Fitting a minibinder to a sugar transporter's IIA subunit

The site on PTS sugar transporter subunit IIA, from Bacillota, poses a problem of mixed chemistry. Hydrophobic side chains lie among acidic and basic ones, so a binder has to cover the greasy surface without stranding the charged groups around it. All structures and binding effects described here are computed estimates, which only experiments could confirm.

The target sequence is: MPKEAINEDEDEELVFNENNENFVSPAKGKIVALENVPDETFSKKMLGDGFAIDIIDGKIVSPISGKLETVFSSGHAFGIKGTNGEVLIHVGIDTVALNGDGFDVAVKQGDMVKQGDVLVNVDLKRIHELGKSTLTMVLFPDGKKVNILDINKDVKIGQRICVE

The starting binder, a miniprotein of 72 residues, is: QVEKARAIEESYGDHTVVFDKKPRKIDESSDLIFALSYQAKLIADNPDKADRIVKMLEEQGITVRFIGEAEQ

Folding the sequences together gives this model.
Amino acid sequence: MPKEAINEDEDEELVFNENNENFVSPAKGKIVALENVPDETFSKKMLGDGFAIDIIDGKIVSPISGKLETVFSSGHAFGIKGTNGEVLIHVGIDTVALNGDGFDVAVKQGDMVKQGDVLVNVDLKRIHELGKSTLTMVLFPDGKKVNILDINKDVKIGQRICVE
Amino acid sequence: QVEKARAIEESYGDHTVVFDKKPRKIDESSDLIFALSYQAKLIADNPDKADRIVKMLEEQGITVRFIGEAEQ
């Protein structure tokens, strides 16, 4: 069937027509089950269900379109509220302690972002030199249960991820 | 009260979290404190989702209590 979407004015509805499955990977890396994150704050779901990405590139984008309800002062975490709820991106473990070192934030609290917009560029080498993990958590703190089918698979920035 | 601060610091060890019913600024002092502060604010801002969020935490063995004005 025609996937070509010949008319450009129609394509944008697909991006916004997503209720609960229009979700892209915010980063490039390997998907890790949340229970295997070596920090109980995350693995015990204190910030909700989700998954992690063992990122290999420092470009982090928004997985959904929505409002940036929270941009954290160290630039390591972002709360995005979309139509179907809130997604929290948390770059690294204990990276709040770096006070912004290694984080080049591209957005501000209150901004409206589209799926795929850059949130932060992370200097992975710098973070690792400072002794911190860059394992990046993707969390659903409003209690939505998620089922990630791509555990242990590699993903690219903007690649669709099935989140049920 | 003094016990609000102590409960936040100890909830990790005894699996109990104490949430203030009033809106709060998110505390970023550590990942654990941030998580508790974030969830408390999310519940306060979204009362219709509170039961689901509390149930999620309780399924992980975390007891949730709420405090607010002094008579609680």

The binder's first helix lies across target Leu47, Phe72 and Leu88, while its second runs past target Met46 and Asp142. Each candidate is made from, and compared with, the parent, meaning the best design so far.

The first candidate changes leucine 57 to alanine, and its interface is predicted to bind worse. In the parent, this leucine in the second helix rests against target Met46. The variant yields no reliable bound structure, so its contacts cannot be read. Alanine may leave a gap at the interface or within the binder itself. Leucine stays.

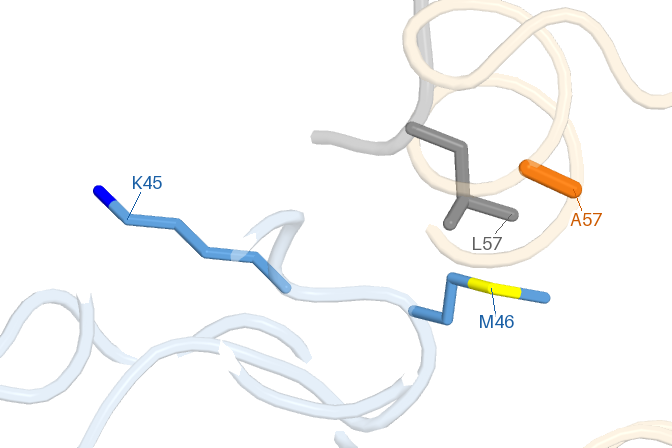
Leucine 57 to alanine near target Lys45 and Met46, with the old side chain gray, the new one orange and target residues blue. In every panel, a dashed line is a polar contact in that particular model; only those that persist from model to model count as bonds in the text.

Changing glutamate 10 to alanine greatly enhances predicted binding. Neither side chain at this first-strand position makes a lasting contact with the target. Elsewhere, binder Tyr12 settles against target Met46 as binder Leu32 leaves it, and target Asp142 loses its packing with binder Leu42 and its salt bridge with binder Arg52. These shifts do not explain so large a gain, which may arise indirectly through the binder's fold. This candidate becomes the parent.

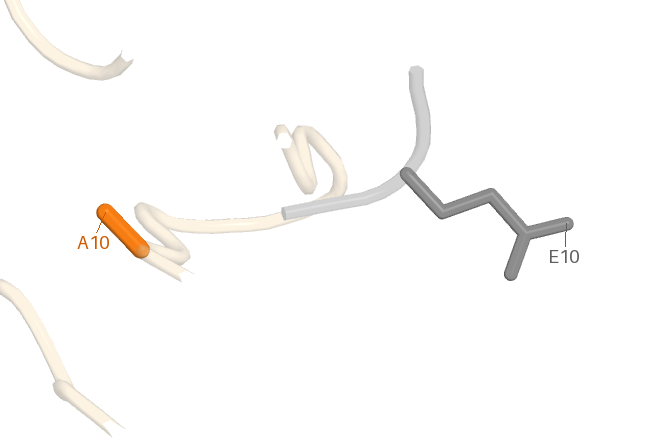
Glutamate 10 to alanine, with the old binder laid onto the new pose and no target residue close enough to draw.

After arginine 52 to lysine, the binder is expected to roughly match the parent in affinity. From the second helix, arginine hydrogen-bonds to the backbone of target Asp142 and lies against Gly143. Lysine keeps only the Gly143 contact, while binder Tyr12 gains a hydrogen bond to target Glu40. The backbone bond seems dispensable here, but the edit is not kept.

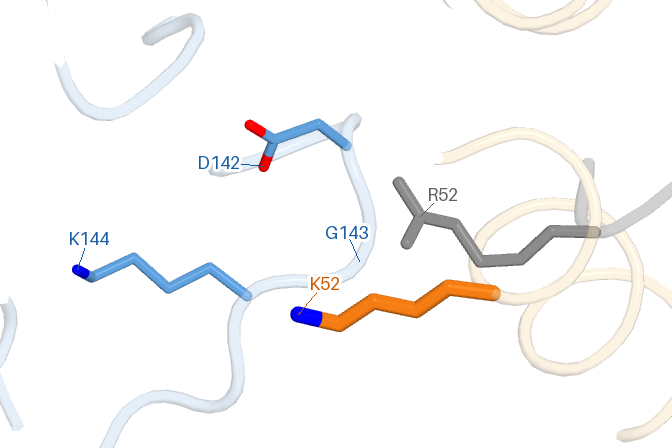
Arginine 52 to lysine beside target Asp142, Gly143 and Lys144.

With lysine 41 to leucine and leucine 57 to tryptophan together, the modelled interface binds worse. Binder Lys41, in the first helix, only grazes target Glu69 and Thr70, and leucine there finds no stable partner. Tryptophan turns a marginal contact with target Met46 into packing and a hydrogen bond to its backbone. Added contact is evidently no guarantee of improvement, although the loss cannot be assigned to either edit. Both are dropped.

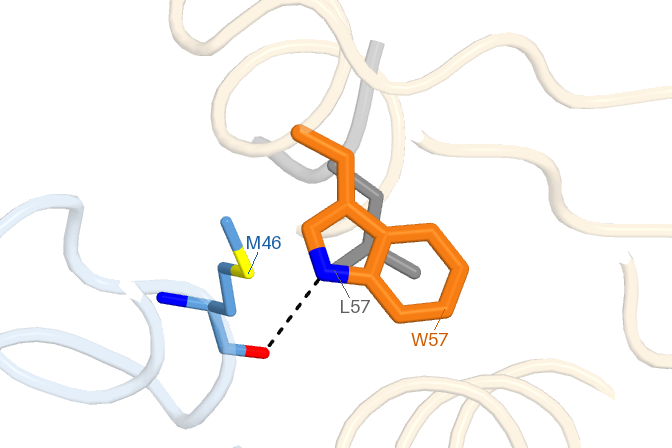
Leucine 57 to tryptophan beside target Met46.

The edit serine 30 to arginine diminishes predicted binding. Serine, in the loop before the first helix, brushes target Val96, whereas arginine brushes target Asp94 without forming a salt bridge. One possible reason for the loss is that a small serine suits the approach to the helix better than a long, flexible side chain. Serine remains.

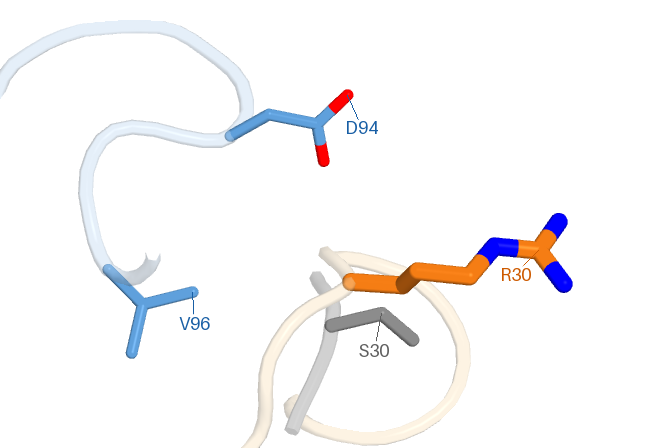
Serine 30 to arginine near target Asp94 and Val96.

Following phenylalanine 34 to valine, computed affinity is about level with the parent's. The ring reaches from the first helix to target Leu47, Phe72 and Leu88, but valine reaches only Phe72. Binder Glu28 meanwhile gains packing against target Ser73. This hydrophobic patch apparently does not demand an aromatic ring at position 34. The parent is unchanged.

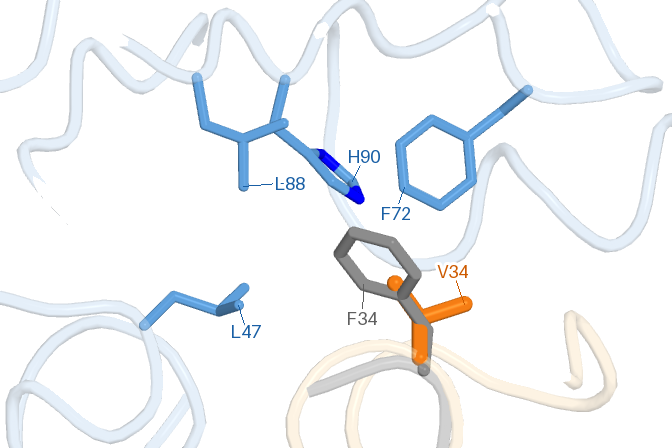
Phenylalanine 34 to valine among target Leu47, Phe72, Leu88 and His90.

For the leucine 32 to methionine variant, the interface is predicted to bind much as before. Leucine, in the first helix, hardly reaches target Thr41 and Met46, while the longer methionine lies against Met46. Binder Tyr12 gains contact with target Glu40, and binder Tyr38 trades packing on target Phe72 for packing on Glu86. These changes may offset one another, and the edit is set aside.

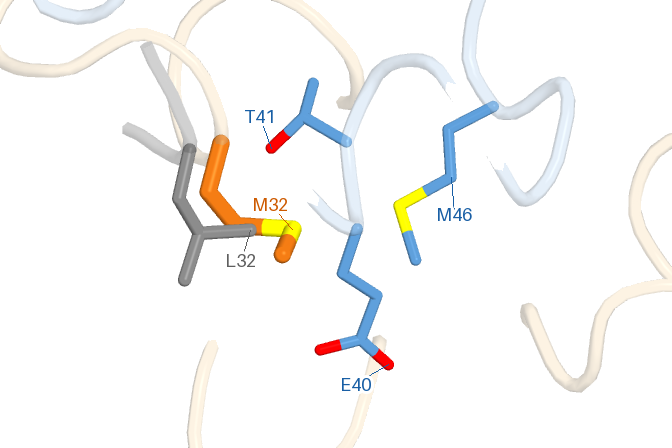
Leucine 32 to methionine near target Glu40, Thr41 and Met46.

Combining lysine 41 to phenylalanine with leucine 42 to tyrosine roughly preserves predicted binding. Phenylalanine makes no persistent contact. Tyrosine, next along the first helix, extends leucine's contact with target Pro141 to Glu86 and Asp142. However, binder Tyr38 leaves target Thr70, and binder Gln39 loses its hydrogen bond to the backbone of target Pro141. There seems to be room for a ring at position 42, but the pair brings no clear benefit and is not retained.

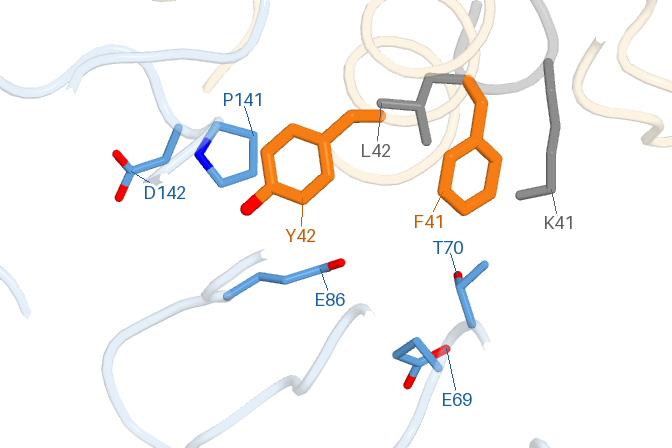
Leucine 42 to tyrosine and lysine 41 to phenylalanine near target Glu69, Thr70, Glu86, Pro141 and Asp142.

After glutamine 39 to methionine and leucine 42 to valine, the binder shows a predicted gain in affinity. Glutamine, in the first helix, hydrogen-bonds to the backbones of target Met46 and Pro141 and lies against Leu47 and Pro141. Methionine gives up the hydrogen bonds but keeps the packing, and valine still meets Pro141. A nonpolar side chain may suit the space between leucine and proline better than an amide, which is costly to strip of water. Neither edit is tested alone, and both pass into the new parent.

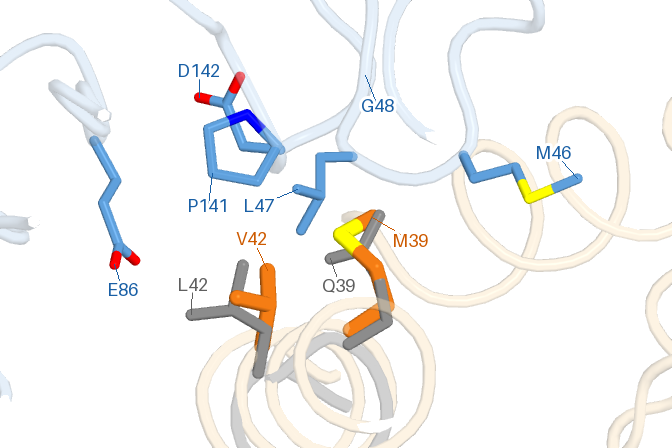
Glutamine 39 to methionine and leucine 42 to valine near target Met46, Leu47, Gly48, Glu86, Pro141 and Asp142.

With proline 23 to threonine and phenylalanine 34 to methionine, the modelled interface binds better. Position 23 lies in a loop and has no consistent target contact before or after. Methionine keeps the ring's contacts with target Leu47 and Phe72 but not Leu88, and binder Glu28 gains packing against target Ser73. A flexible side chain might fit the patch more comfortably, or the loop might relax without proline, but the two effects cannot be separated. Both edits are carried forward.

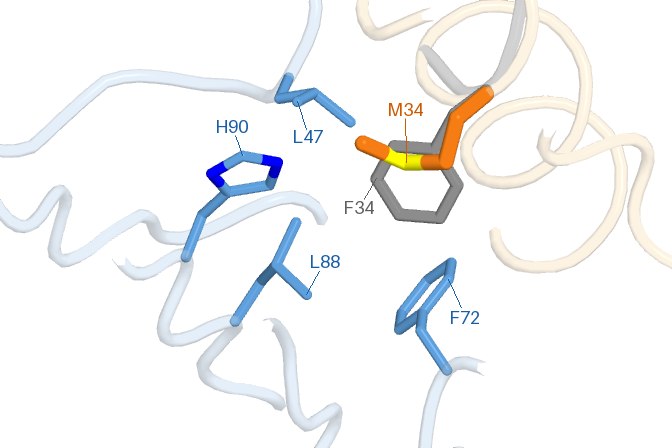
Phenylalanine 34 to methionine among target Leu47, Phe72, Leu88 and His90.

Changing aspartate 31 to asparagine leaves predicted binding about the same. Aspartate, early in the first helix, hydrogen-bonds to target His90 and the backbone of Asp94 and touches Phe42, but sits near the like charge of target Asp39. The neutral amide instead hydrogen-bonds to Asp39 and Asp94 and touches Thr41. Relief from repulsion may be balanced by losses, including the His90 bond and the salt bridge from binder Lys49 to target Asp142. Aspartate stays.

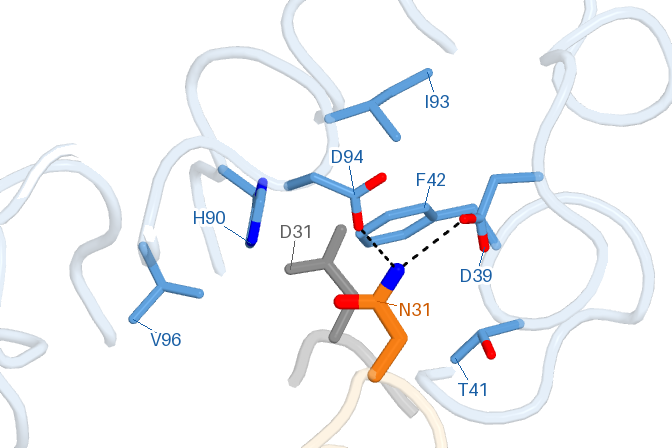
Aspartate 31 to asparagine near target Asp39, Thr41, Phe42, His90, Ile93, Asp94 and Val96.

After tyrosine 38 to aspartate and asparagine 46 to phenylalanine, the binder is expected to suffer a large loss in affinity. In the parent, Tyr38 extends from the first helix to target Leu47, Thr70, Phe72, Leu88 and Pro141, and hydrogen-bonds to Glu86. Binder Asn46, in the following loop, hydrogen-bonds to target Lys81. The variant has no dependable bound pose. Aspartate would plausibly strip away the ring's packing and bring a negative charge near Glu86, though the loop edit may contribute. Neither edit is kept.

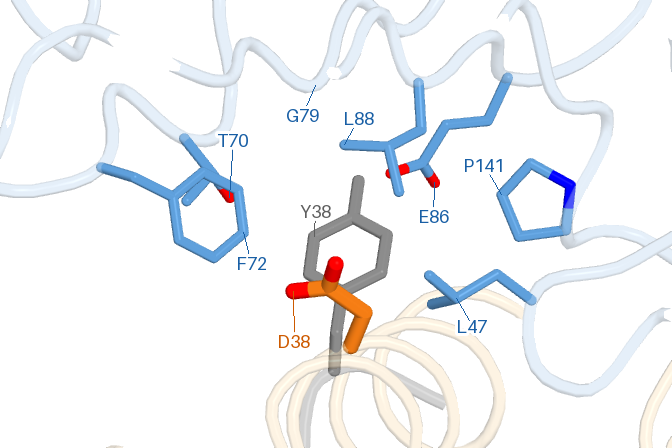
Tyrosine 38 to aspartate, with the variant laid onto the earlier design's pose, near target Leu47, Thr70, Phe72, Gly79, Glu86, Leu88 and Pro141.

For tyrosine 38 to lysine with valine 42 to tyrosine, the interface is predicted to bind far worse. The edits replace the ring's broad contacts and valine's contact with target Pro141, and again the complex cannot be placed with confidence. Lysine could in principle pair with target Glu86, but it cannot supply a flat hydrophobic face. Since tyrosine at position 42 is tolerated in an earlier background, losing Tyr38 is the likelier cause. The parent stands.

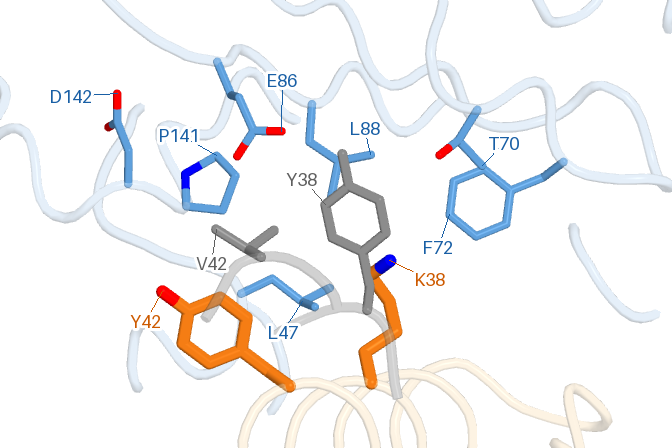
Tyrosine 38 to lysine and valine 42 to tyrosine near target Leu47, Thr70, Phe72, Glu86, Leu88, Pro141 and Asp142.

Pairing tyrosine 12 to arginine with asparagine 46 to glutamine largely preserves computed binding. Arginine lies against target Met46 from the first strand, as tyrosine does, presumably using its hydrocarbon stem. Glutamine exchanges a hydrogen bond with target Lys81 for one with Glu86. Both positions appear adaptable, and the edits are not adopted.

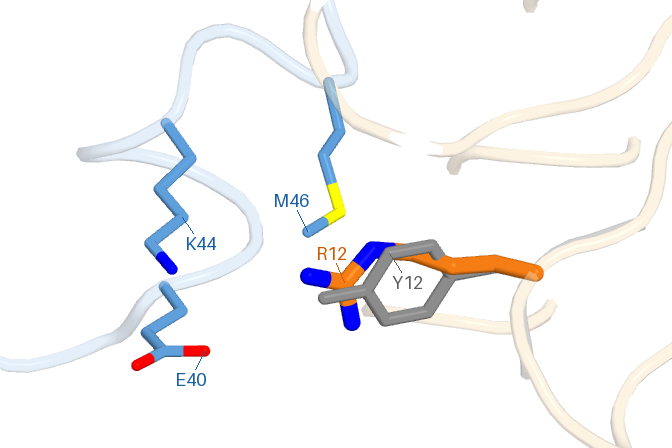
Tyrosine 12 to arginine near target Glu40, Lys44 and Met46.

Following valine 42 to alanine, predicted affinity is on a par with the parent's. Valine rests on target Pro141, which alanine scarcely reaches. Binder Tyr38 gains packing against target Glu86, while binder Asn46 loses its bond to target Lys81 and binder Asp45 moves clear of the like-charged target Glu69. Packing from position 42 therefore seems to contribute little. Valine is retained.

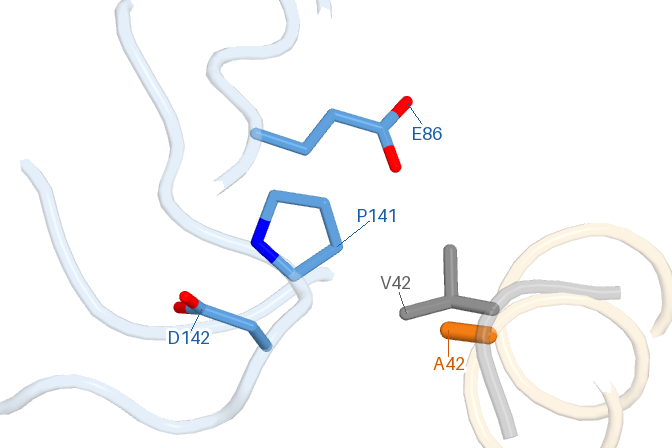
Valine 42 to alanine near target Glu86, Pro141 and Asp142.

For the tyrosine 12 to valine variant, the modelled interface binds about equally well. The shorter side chain loses tyrosine's contact with target Met46 and gains no other. This suggests that the contact is optional, and makes it a doubtful explanation for the earlier gain with alanine at position 10. The parent keeps tyrosine.

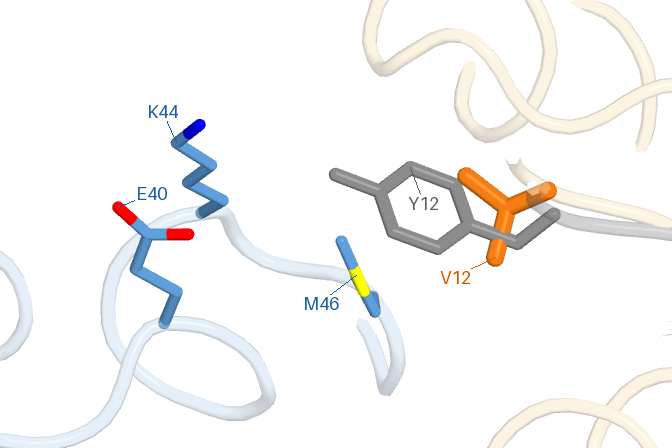
Tyrosine 12 to valine near target Glu40, Lys44 and Met46.

Together, lysine 49 to leucine and methionine 56 to leucine leave predicted binding essentially intact. Both sit in the second helix. Lysine's packing and salt bridge with target Asp142 dwindle to a faint touch, while leucine at 56 keeps methionine's contact with target Gly143 but loses Gly48. The salt bridge may be worth little because water competes for both charges. Neither edit is taken up.

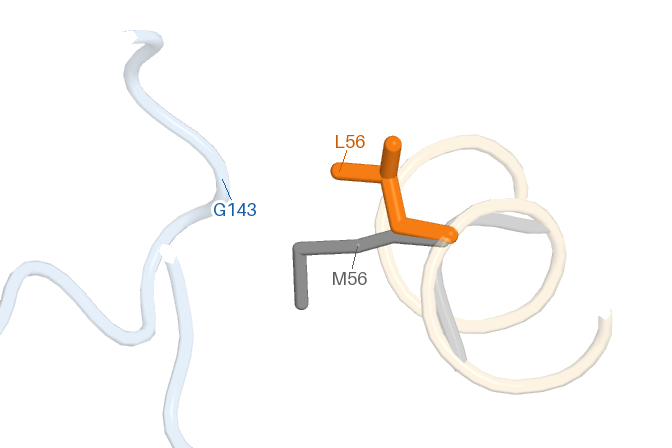
Methionine 56 to leucine beside target Gly143, with the old binder laid onto the new pose.

After methionine 34 to asparagine and arginine 52 to leucine, the binder shows a predicted loss in affinity. Asparagine touches target Phe72 but no longer Leu47, and leucine touches target Gly143 without arginine's bond to the Asp142 backbone. Valine at 34 and lysine at 52 each keep those same reduced contacts at no evident cost, so the contacts alone are a poor explanation. An amide on a hydrophobic patch, or the loss of positive charge near Asp142, could be responsible. Both edits are dropped.

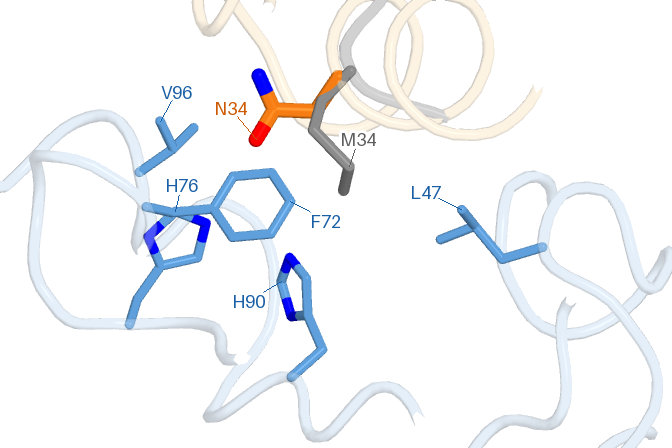
Methionine 34 to asparagine near target Leu47, Phe72, His76, His90 and Val96.

The best design overall carries glutamate 10 to alanine, proline 23 to threonine, phenylalanine 34 to methionine, glutamine 39 to methionine and leucine 42 to valine. It is predicted to bind far better than the starting binder, and its interface is modelled with confidence.

Its sequence is: QVEKARAIEASYGDHTVVFDKKTRKIDESSDLIMALSYMAKVIADNPDKADRIVKMLEEQGITVRFIGEAEQ

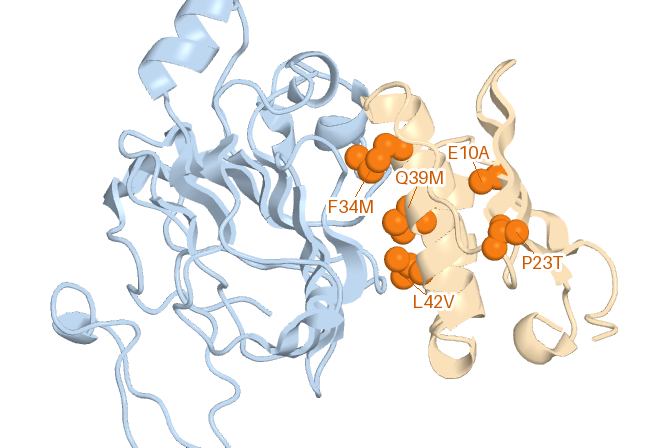
The whole final complex, with the target pale blue, the binder pale orange and side chains that differ from the start shown as orange spheres.

The predictions favor a first helix that covers target Leu47, Phe72, Leu88 and Pro141 with hydrophobic side chains. Binder Tyr38 appears central, spanning that patch while hydrogen-bonding to target Glu86. Methionines at 34 and 39 suit its flanks, although each arrives with a second edit. In the second helix, leucine at 57 is favored against target Met46, and either arginine or lysine serves at 52. Around the edge, binder Glu28 bonds to target Ser73, Asp31 to target His90 and Lys41 to target Glu86, while binder positions 12, 32, 42, 49 and 56 appear forgiving. Away from the contact surface, alanine is strongly preferred to glutamate at position 10.

The predictions argue against arginine at 30 and alanine at 57. On the less direct evidence of paired edits, they also discourage a charged residue at 38, tryptophan at 57, and a polar residue at 34 combined with an uncharged one at 52.